The DUF306 domain-containing protein of an unclassified Bdellovibrio posed a mixed chemical problem. Its strands offered backbone groups for hydrogen bonding, while their side chains interspersed aromatic and aliphatic patches with polar ones.

Target sequence: MRILLVALLALSITACEVQDEQKQDDPNNSTLVNETNYDVCGISPAPHTIEGAWMMKQAQGAFKFTTTYVIANGSIQLINECNMNGSKLKATAMAPAAYDSTTVQPLRPAYDEQKIENPNFKMTCEASLTTQRLNYFFDGNCLVLMQPGTNNRITLVPQ

Starting minibinder, 65 residues: MKKEKIKLLKTEDLIDKDGRKYTKYTYESKTKRDNIPFAIIRYKDINKIVPEIFLGFFGKATIEL

Computed backbone of the complex, before any changes:
Amino acid sequence: MRILLVALLALSITACEVQDEQKQDDPNNSTLVNETNYDVCGISPAPHTIEGAWMMKQAQGAFKFTTTYVIANGSIQLINECNMNGSKLKATAMAPAAYDSTTVQPLRPAYDEQKIENPNFKMTCEASLTTQRLNYFFDGNCLVLMQPGTNNRITLVPQ
Amino acid sequence: MKKEKIKLLKTEDLIDKDGRKYTKYTYESKTKRDNIPFAIIRYKDINKIVPEIFLGFFGKATIEL
């Protein structure tokens, strides 16, 4: 006797309600990529000063970002450029800075924010200097900045 | 530098200023030379995602589609 075949029908209707596939891995479409050309870091010896222009590039899908630090004459300038398919923003902040052989520190906060909004998207691009002291060293002719007390670091190429 | 390693560090259930519930996912993005966090904000009831990208240490970008 095979009367158990009817039990299979109760499962199909509830399957479309399982939206738990929760987007824990949504960041795959939002993956941040470092696009900086670090091949140049080995072509010259370490400079004797942090003064200079130092750049990195990041991307997330169609969004492109360029971050530049200009350190000179006792000041630090941060230039963040944000680009979405030709829509471009540039935020710039500048402050006096103290720097020695191992650290760099903006001496006051500085802030700039640029926005673009259209029917398809809204983008905010921000440059926000704080007074946080950063540690630094050179990797060849490239600048490595580190946040004290964290594992956070970035490597920037000379301009 | 092609691909970085992505690791989920933290998940937070939060409420914005308008009372809407969202989840903020904070990730570590690690490459050979860099280790930088970023976040994704997902609203539950309006199907809205807001990336929050840190630009070096002193800035960020947010994008609303």
């Amino acid at each position: 006797m095979r009367i158990l075949l009817v039990a299979l029908l109760a499962l199909s209707i509830t399957a479309c309600e399982v939206q738990d596939e929760q987007k824990q891995d949504d960041p795959n479409n939002s993956t941040l990529v470092n696009e900086t050309n670090y091949d140049v870091c080995g072509i010259s010896p370490a400079p004797h000063t942090i003064e200079g222009a130092w750049m990195m590039k990041q991307a997330q899908g169609a969004f492109k970002f360029t971050t530049t630090y200009v350190i000179a004459n006792g000041s630090i300038q941060l230039i963040n450029e944000c680009n979405m398919n030709g829509s471009k923003l540039k935020a710039t902040a500048m402050a006096p800075a103290a720097y020695d052989s191992t650290t760099v520190q903006p001496l006051r906060p500085a802030y700039d924010e640029q926005k673009i909004e259209n029917p398809n998207f809204k983008m905010t691009c921000e440059a926000s200097l704080t007074t946080q002291r950063l540690n630094y060293f050179f990797d060849g002719n490239c600048l490595v900045l580190m946040q004290p007390g964290t594992n956070n670091r970035i490597t920037l190429v000379p301009q | 530098m092609k691909k970085e390693k992505i690791k989920l560090l933290k998940t937070e259930d939060l409420i914005d200023k308008d009372g809407r519930k969202y989840t903020k996912y904070t990730y570590e993005s690690k490459t050979k030379r860099d280790n930088i966090p970023f976040a994704i904000i997902r609203y539950k009831d309006i199907n809205k995602i807001v990336p929050e990208i840190f630009l070096g240490f002193f800035g960020k970008a947010t994008i609303e589609l």

All structures and outcomes here were predicted rather than measured, and real binding may differ. Each step mutated the baseline, the best binder so far. Residues given three-letter names are the target's unless assigned to the binder.

## Step 1: position 4

The mutation glutamate 4 to leucine altered a loop residue resting against Val33. It ranked worse and was dropped. The binder could no longer be placed reliably, leaving the cause unclear.

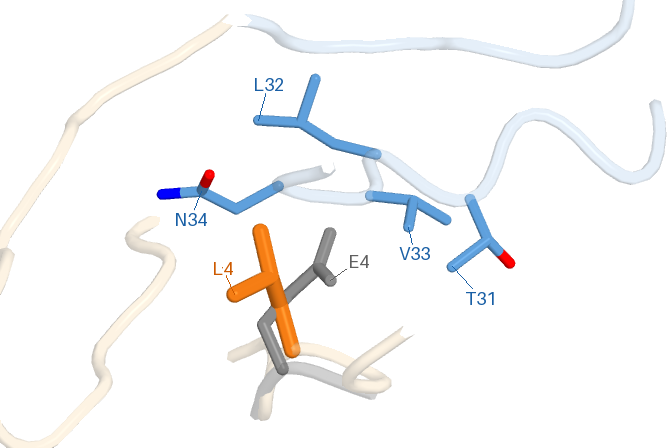
Glutamate 4 (gray) to leucine (orange), with target Leu32, Val33 and Asn34 in blue. Only one of the repeated predictions is pictured each time, with dashes for its possible hydrogen bonds; the text follows the consensus of the predictions, so the two can differ.

## Step 2: position 34

Aspartate 34 to asparagine neutralized a strand residue that touched Ile154 and hydrogen-bonded to Asn34, Tyr38 and the Thr155 backbone. Ranking far better, it became the baseline. The binder shifted, keeping the Tyr38 and Thr155 bonds, and its Phe57 gained a backbone hydrogen bond to Tyr69. A neutral amide may be easier to shield from water here than a carboxylate.

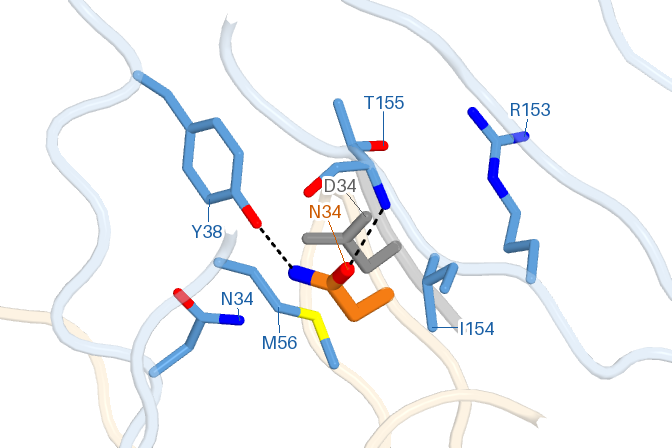
Aspartate 34 to asparagine, with target Asn34, Tyr38 and Thr155.

## Step 3: positions 8 and 54

Leucine 8 to isoleucine, at a strand position without steady target contact, accompanied phenylalanine 54 to leucine, where the backbone bonded to Gln58. The pair ranked far worse and was discarded. Position 54 now only grazed Gln58, possibly reflecting a displaced strand, though either mutation could be responsible.

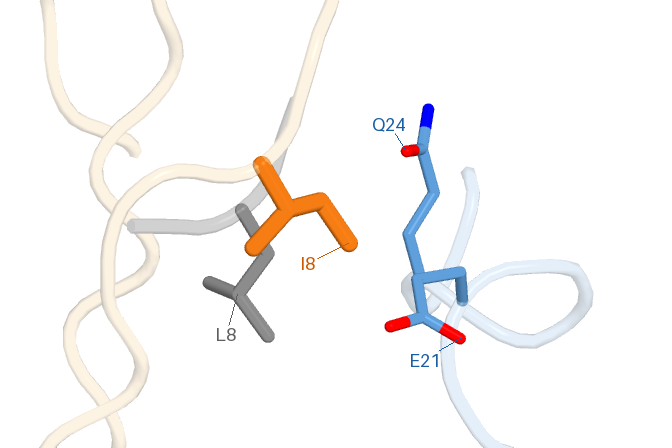
Leucine 8 to isoleucine, with target Glu21 and Gln24.

## Step 4: positions 37 and 55

Proline 37 to aspartate came with leucine 55 to glycine, both in strands. The proline had brushed Asn152, while the leucine lay against Phe65 and Asn80. The result ranked worse, so the baseline stayed. Glycine kept neither contact, suggesting a cost from lost packing, although the aspartate may have contributed.

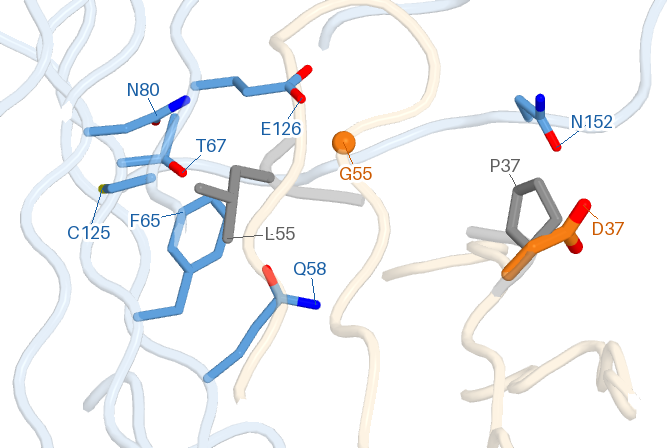
Leucine 55 to glycine and proline 37 to aspartate, with target Phe65, Asn80 and Asn152.

## Step 5: positions 53 and 65

Isoleucine 53 to methionine changed a strand residue touching Leu32, Gln60 and Phe65; leucine 65 to lysine changed the terminus beside Val6. This variant ranked worse and was set aside. Methionine lost Gln60 and lysine made only glancing contacts, so packing may have loosened at either site.

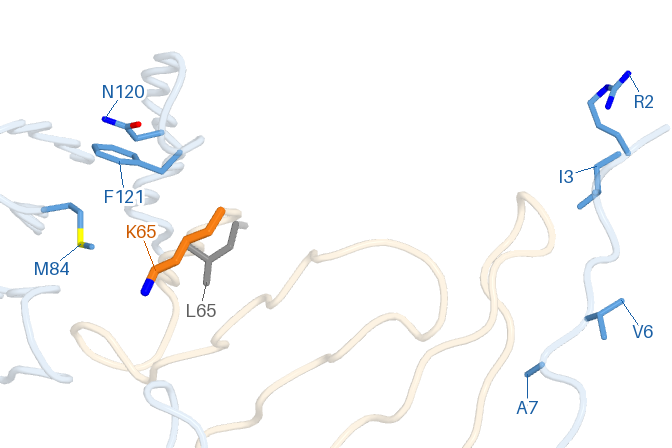
Leucine 65 to lysine, with target Val6, Met84, Asn120 and Phe121.

## Step 6: positions 38 and 57

Phenylalanine 38 to aspartate was paired with phenylalanine 57 to glutamate. The first ring lacked steady contacts; the second reached from a loop into a pocket including Leu134, Leu145, Met146 and Ile154. The design ranked far worse and was dropped. No reliable complex emerged, plausibly because this nonpolar pocket disfavored charge, though neither mutation was tested alone.

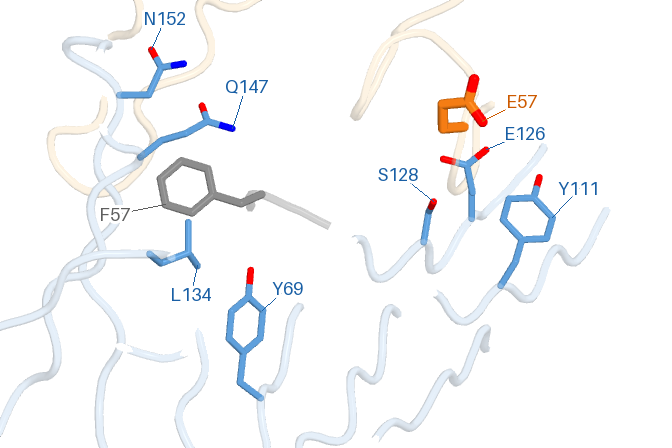
Phenylalanine 57 to glutamate, overlaid on the earlier pose, with target Tyr69, Leu134 and Gln147.

## Step 7: position 35

Asparagine 35 to isoleucine replaced a strand side chain hydrogen-bonded to the Asn151 backbone. It ranked about level, leaving the baseline in place. Isoleucine leaned on Asn151 and Arg153 and preserved backbone pairing with Arg153, so packing perhaps offset the lost bond.

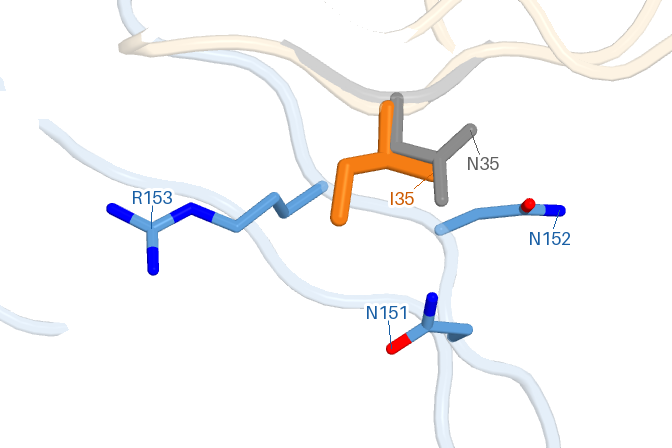
Asparagine 35 to isoleucine, with target Asn151, Asn152 and Arg153.

## Step 8: position 33

Arginine 33 to leucine changed a loop residue that contacted Tyr38 and Thr155 and formed a salt bridge with Asp139. The mutant ranked worse and was not kept. Leucine retained Tyr38 and a backbone bond to Thr155, pointing to the missing salt bridge or reduced packing as the cost.

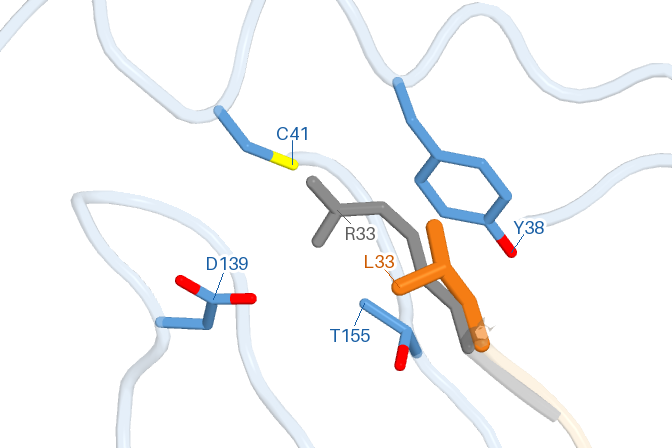
Arginine 33 to leucine, with target Tyr38, Asp139 and Thr155.

## Step 9: position 36

Isoleucine 36 to leucine reshaped a strand residue lying against Ile154. The ranking hardly moved, and the baseline stood. Leucine also reached Ile154, which apparently accepted either isomer.

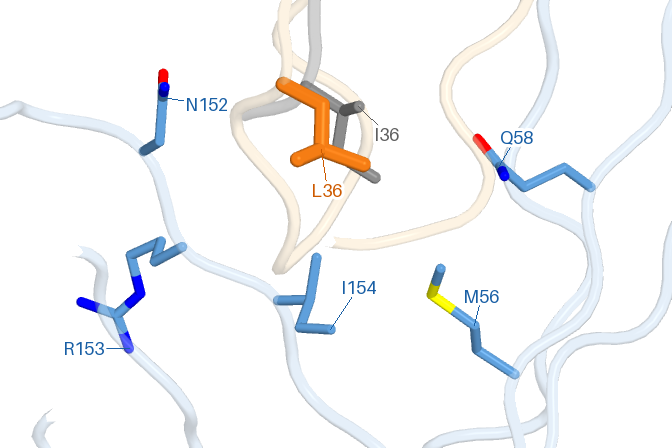
Isoleucine 36 to leucine, with target Met56, Gln58 and Ile154.

## Step 10: positions 4 and 54

Glutamate 4 to tyrosine joined phenylalanine 54 to tyrosine. In this baseline, the glutamate hydrogen-bonded to the Asn34 backbone, and position 54's backbone to Gln58. Together they ranked far better and were carried forward.

Binder Tyr4 lay across Leu32, Val33, Asn34 and Gln58, hydrogen-bonding to the last two and pairing backbones with Leu32. Binder Lys2 paired with Asn34, while position 54 simply kept its bond. The contacts suggested a better anchored N-terminus, without isolating either tyrosine's contribution.

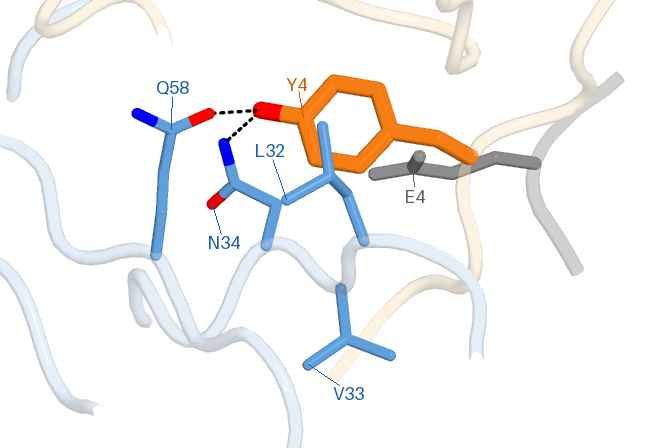
Glutamate 4 to tyrosine, with target Leu32, Val33, Asn34 and Gln58.

## Step 11: position 2

Lysine 2 to arginine altered the loop residue whose backbone paired with Asn34. It ranked about the same and was not adopted. The pairing persisted, presumably because it needed neither side chain.

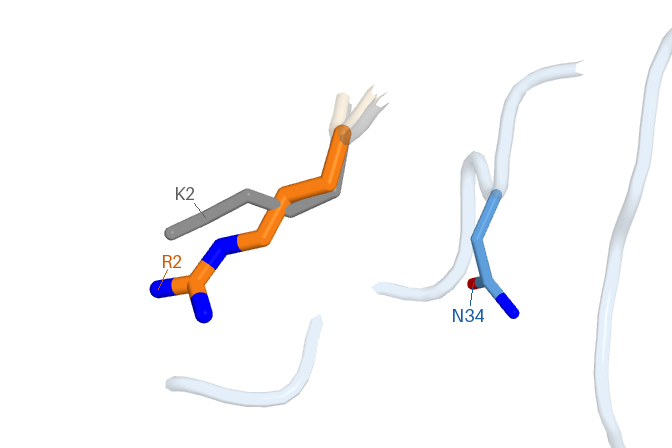
Lysine 2 to arginine, with target Asn34.

## Step 12: position 58

Phenylalanine 58 to histidine changed a strand residue surrounded by Tyr69, Leu78, Pro106, Ser128, Leu129, Thr130 and Leu134. This single mutation ranked far worse and was discarded. Histidine kept the backbone bonds and hydrogen-bonded to Tyr69, but lost Pro106, Thr130 and Leu134. The pocket seemed to prefer a larger, nonpolar ring.

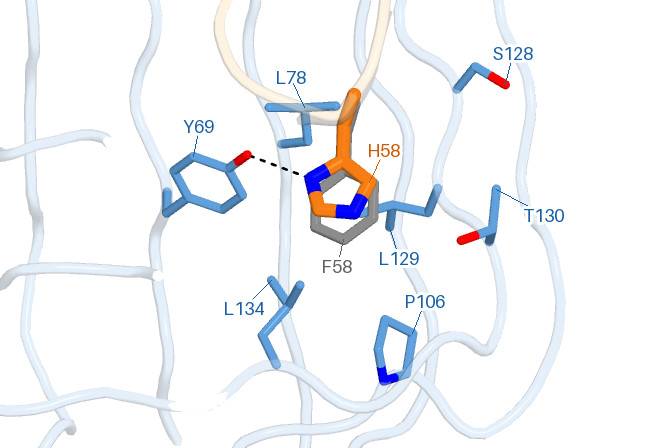
Phenylalanine 58 to histidine, with target Tyr69, Leu78, Pro106 and Leu134.

## Step 13: positions 35 and 36

Asparagine 35 to isoleucine and isoleucine 36 to leucine returned together. The asparagine still bonded to Asn151, while position 36 now only skimmed Ile154 and nearby residues. The combination ranked better and became the baseline. Binder Ile35 contacted Asn151 and Asn152, and binder Leu36 restored packing against Ile154. Each had been neutral earlier, so the gain may have required both, or the intervening tyrosines.

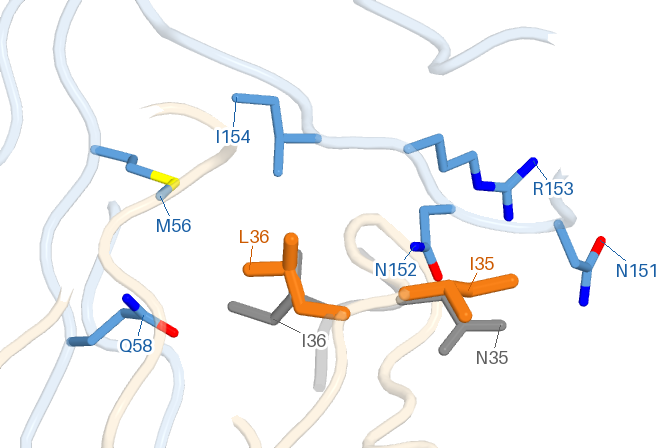
Asparagine 35 to isoleucine and isoleucine 36 to leucine, with target Asn151, Asn152 and Ile154.

## Step 14: positions 54 and 57

Tyrosine 54 to threonine, at the backbone link to Gln58, accompanied phenylalanine 57 to valine in the Leu145 pocket. They ranked far worse and were dropped. Both positions kept their backbone bonds, but valine's packing shrank to Leu134 and Gln147, and several N-terminal hydrogen bonds disappeared. An underfilled pocket was a likely cause, with threonine's share unknown.

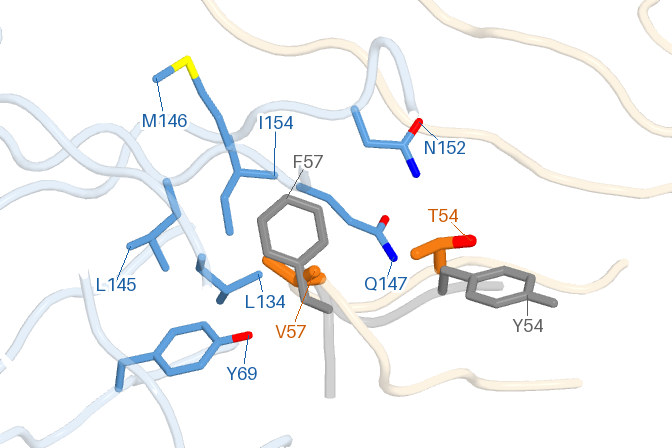
Phenylalanine 57 to valine and tyrosine 54 to threonine, with target Leu134, Leu145 and Gln147.

## Step 15: positions 25 and 42

Tyrosine 25 to phenylalanine and arginine 42 to aspartate altered two strand residues, the first grazing Asn28 and the second Lys23 and Pro27. The variant ranked far worse, and the baseline remained. It had no dependable placement, which such faint contacts did not explain.

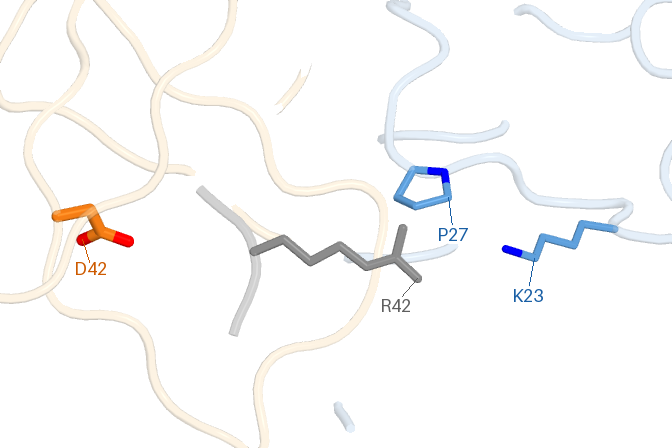
Arginine 42 to aspartate, overlaid on the earlier pose, with target Lys23 and Pro27.

## Step 16: positions 35 and 63

Isoleucine 35 to leucine, beside Asn151 and Asn152, came with isoleucine 63 to glutamate, on a strand against Phe63. Ranking far worse, the pair was set aside. Leucine lost Asn152, and glutamate traded Phe63 for Met123. Charge probably suited that nonpolar patch poorly, though the two effects were not separated.

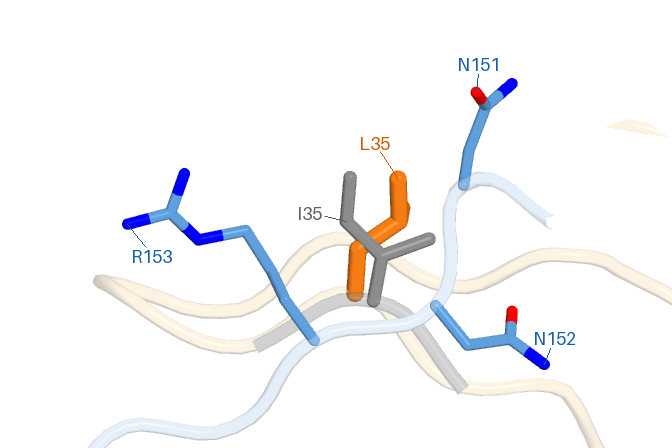
Isoleucine 35 to leucine, with target Asn151, Asn152 and Arg153.

## Step 17: position 28

Glutamate 28 to aspartate shortened a strand residue that scarcely reached Asn151. It ranked worse and was not retained. Aspartate brushed Asn152, while binder positions 2 and 4 lost their backbone pairing and positions 31 and 32 engaged Asn34. The effect was perhaps indirect.

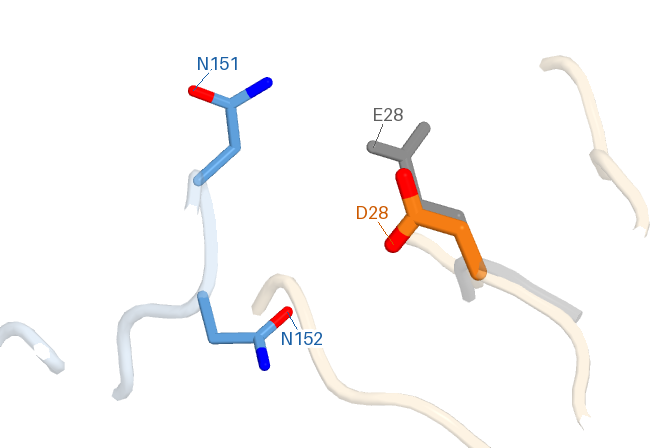
Glutamate 28 to aspartate, with target Asn151 and Asn152.

## Step 18: positions 4 and 51

Tyrosine 4 to glutamate removed the ring spanning Leu32 to Asn34 and bonded to Gln58; proline 51 to leucine changed a strand residue without steady contacts. The design ranked roughly level with the baseline, which was kept. Glutamate touched only Leu32, while leucine reached Gln60. That contact may have compensated, or the tyrosine mattered less than its contacts implied.

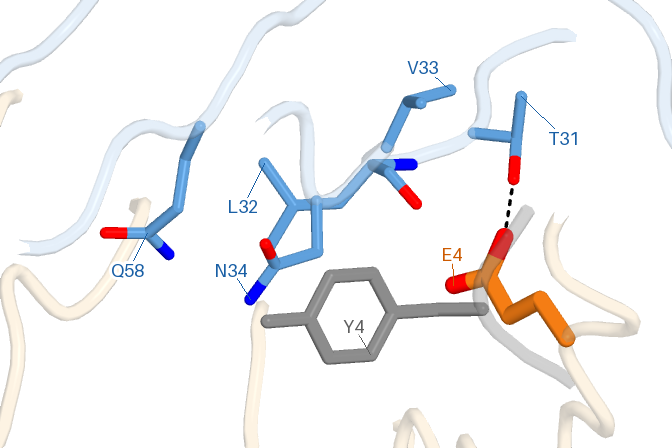
Tyrosine 4 to glutamate, with target Leu32, Val33, Asn34 and Gln58.

## The resulting design

The best design came from step 13 and ranked far better than the start, with a confidently predicted interface. This binder carried the new residues Tyr4, Asn34, Ile35, Leu36 and Tyr54.

Final sequence: MKKYKIKLLKTEDLIDKDGRKYTKYTYESKTKRNILPFAIIRYKDINKIVPEIYLGFFGKATIEL

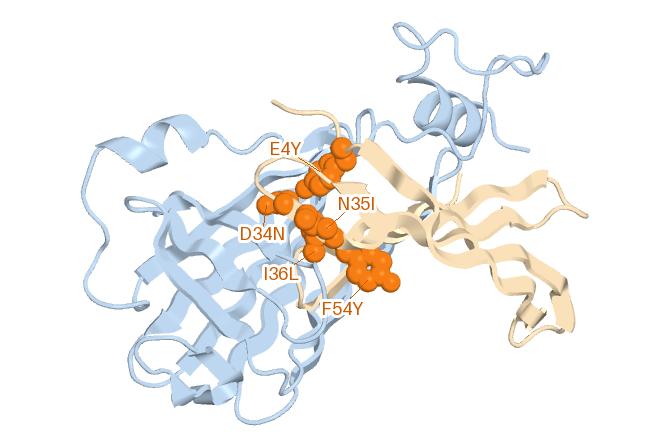
The final complex, with the target pale blue, the binder pale orange and side chains differing from the start as orange spheres.

## What the target wanted

The predictions favored backbone pairing along the target's Lys122 to Ser128 strand and at Arg153, supported by nonpolar packing. Binder Phe57 and Phe58 filled the main pockets, with the cleanest evidence for a large nonpolar ring at 58. Binder Ile53, Leu55 and Ile63 supplied aliphatic cover for the target's Phe63 and Phe65.

Elsewhere on the binder, they favored arginine at 33 opposite target Asp139, a neutral amide at 34, and isoleucine with leucine at 35 and 36. Tyrosines at 4 and 54 helped as a pair, although the one at 4 was replaceable alongside leucine at 51.

The predictions argued against histidine at 58, leucine at 4 or 33, and aspartate at 28 or 34. On evidence from paired mutations only, they also disfavored shrinking 55 or 57, removing the ring at 54, and placing acids at 38, 42, 57 or 63.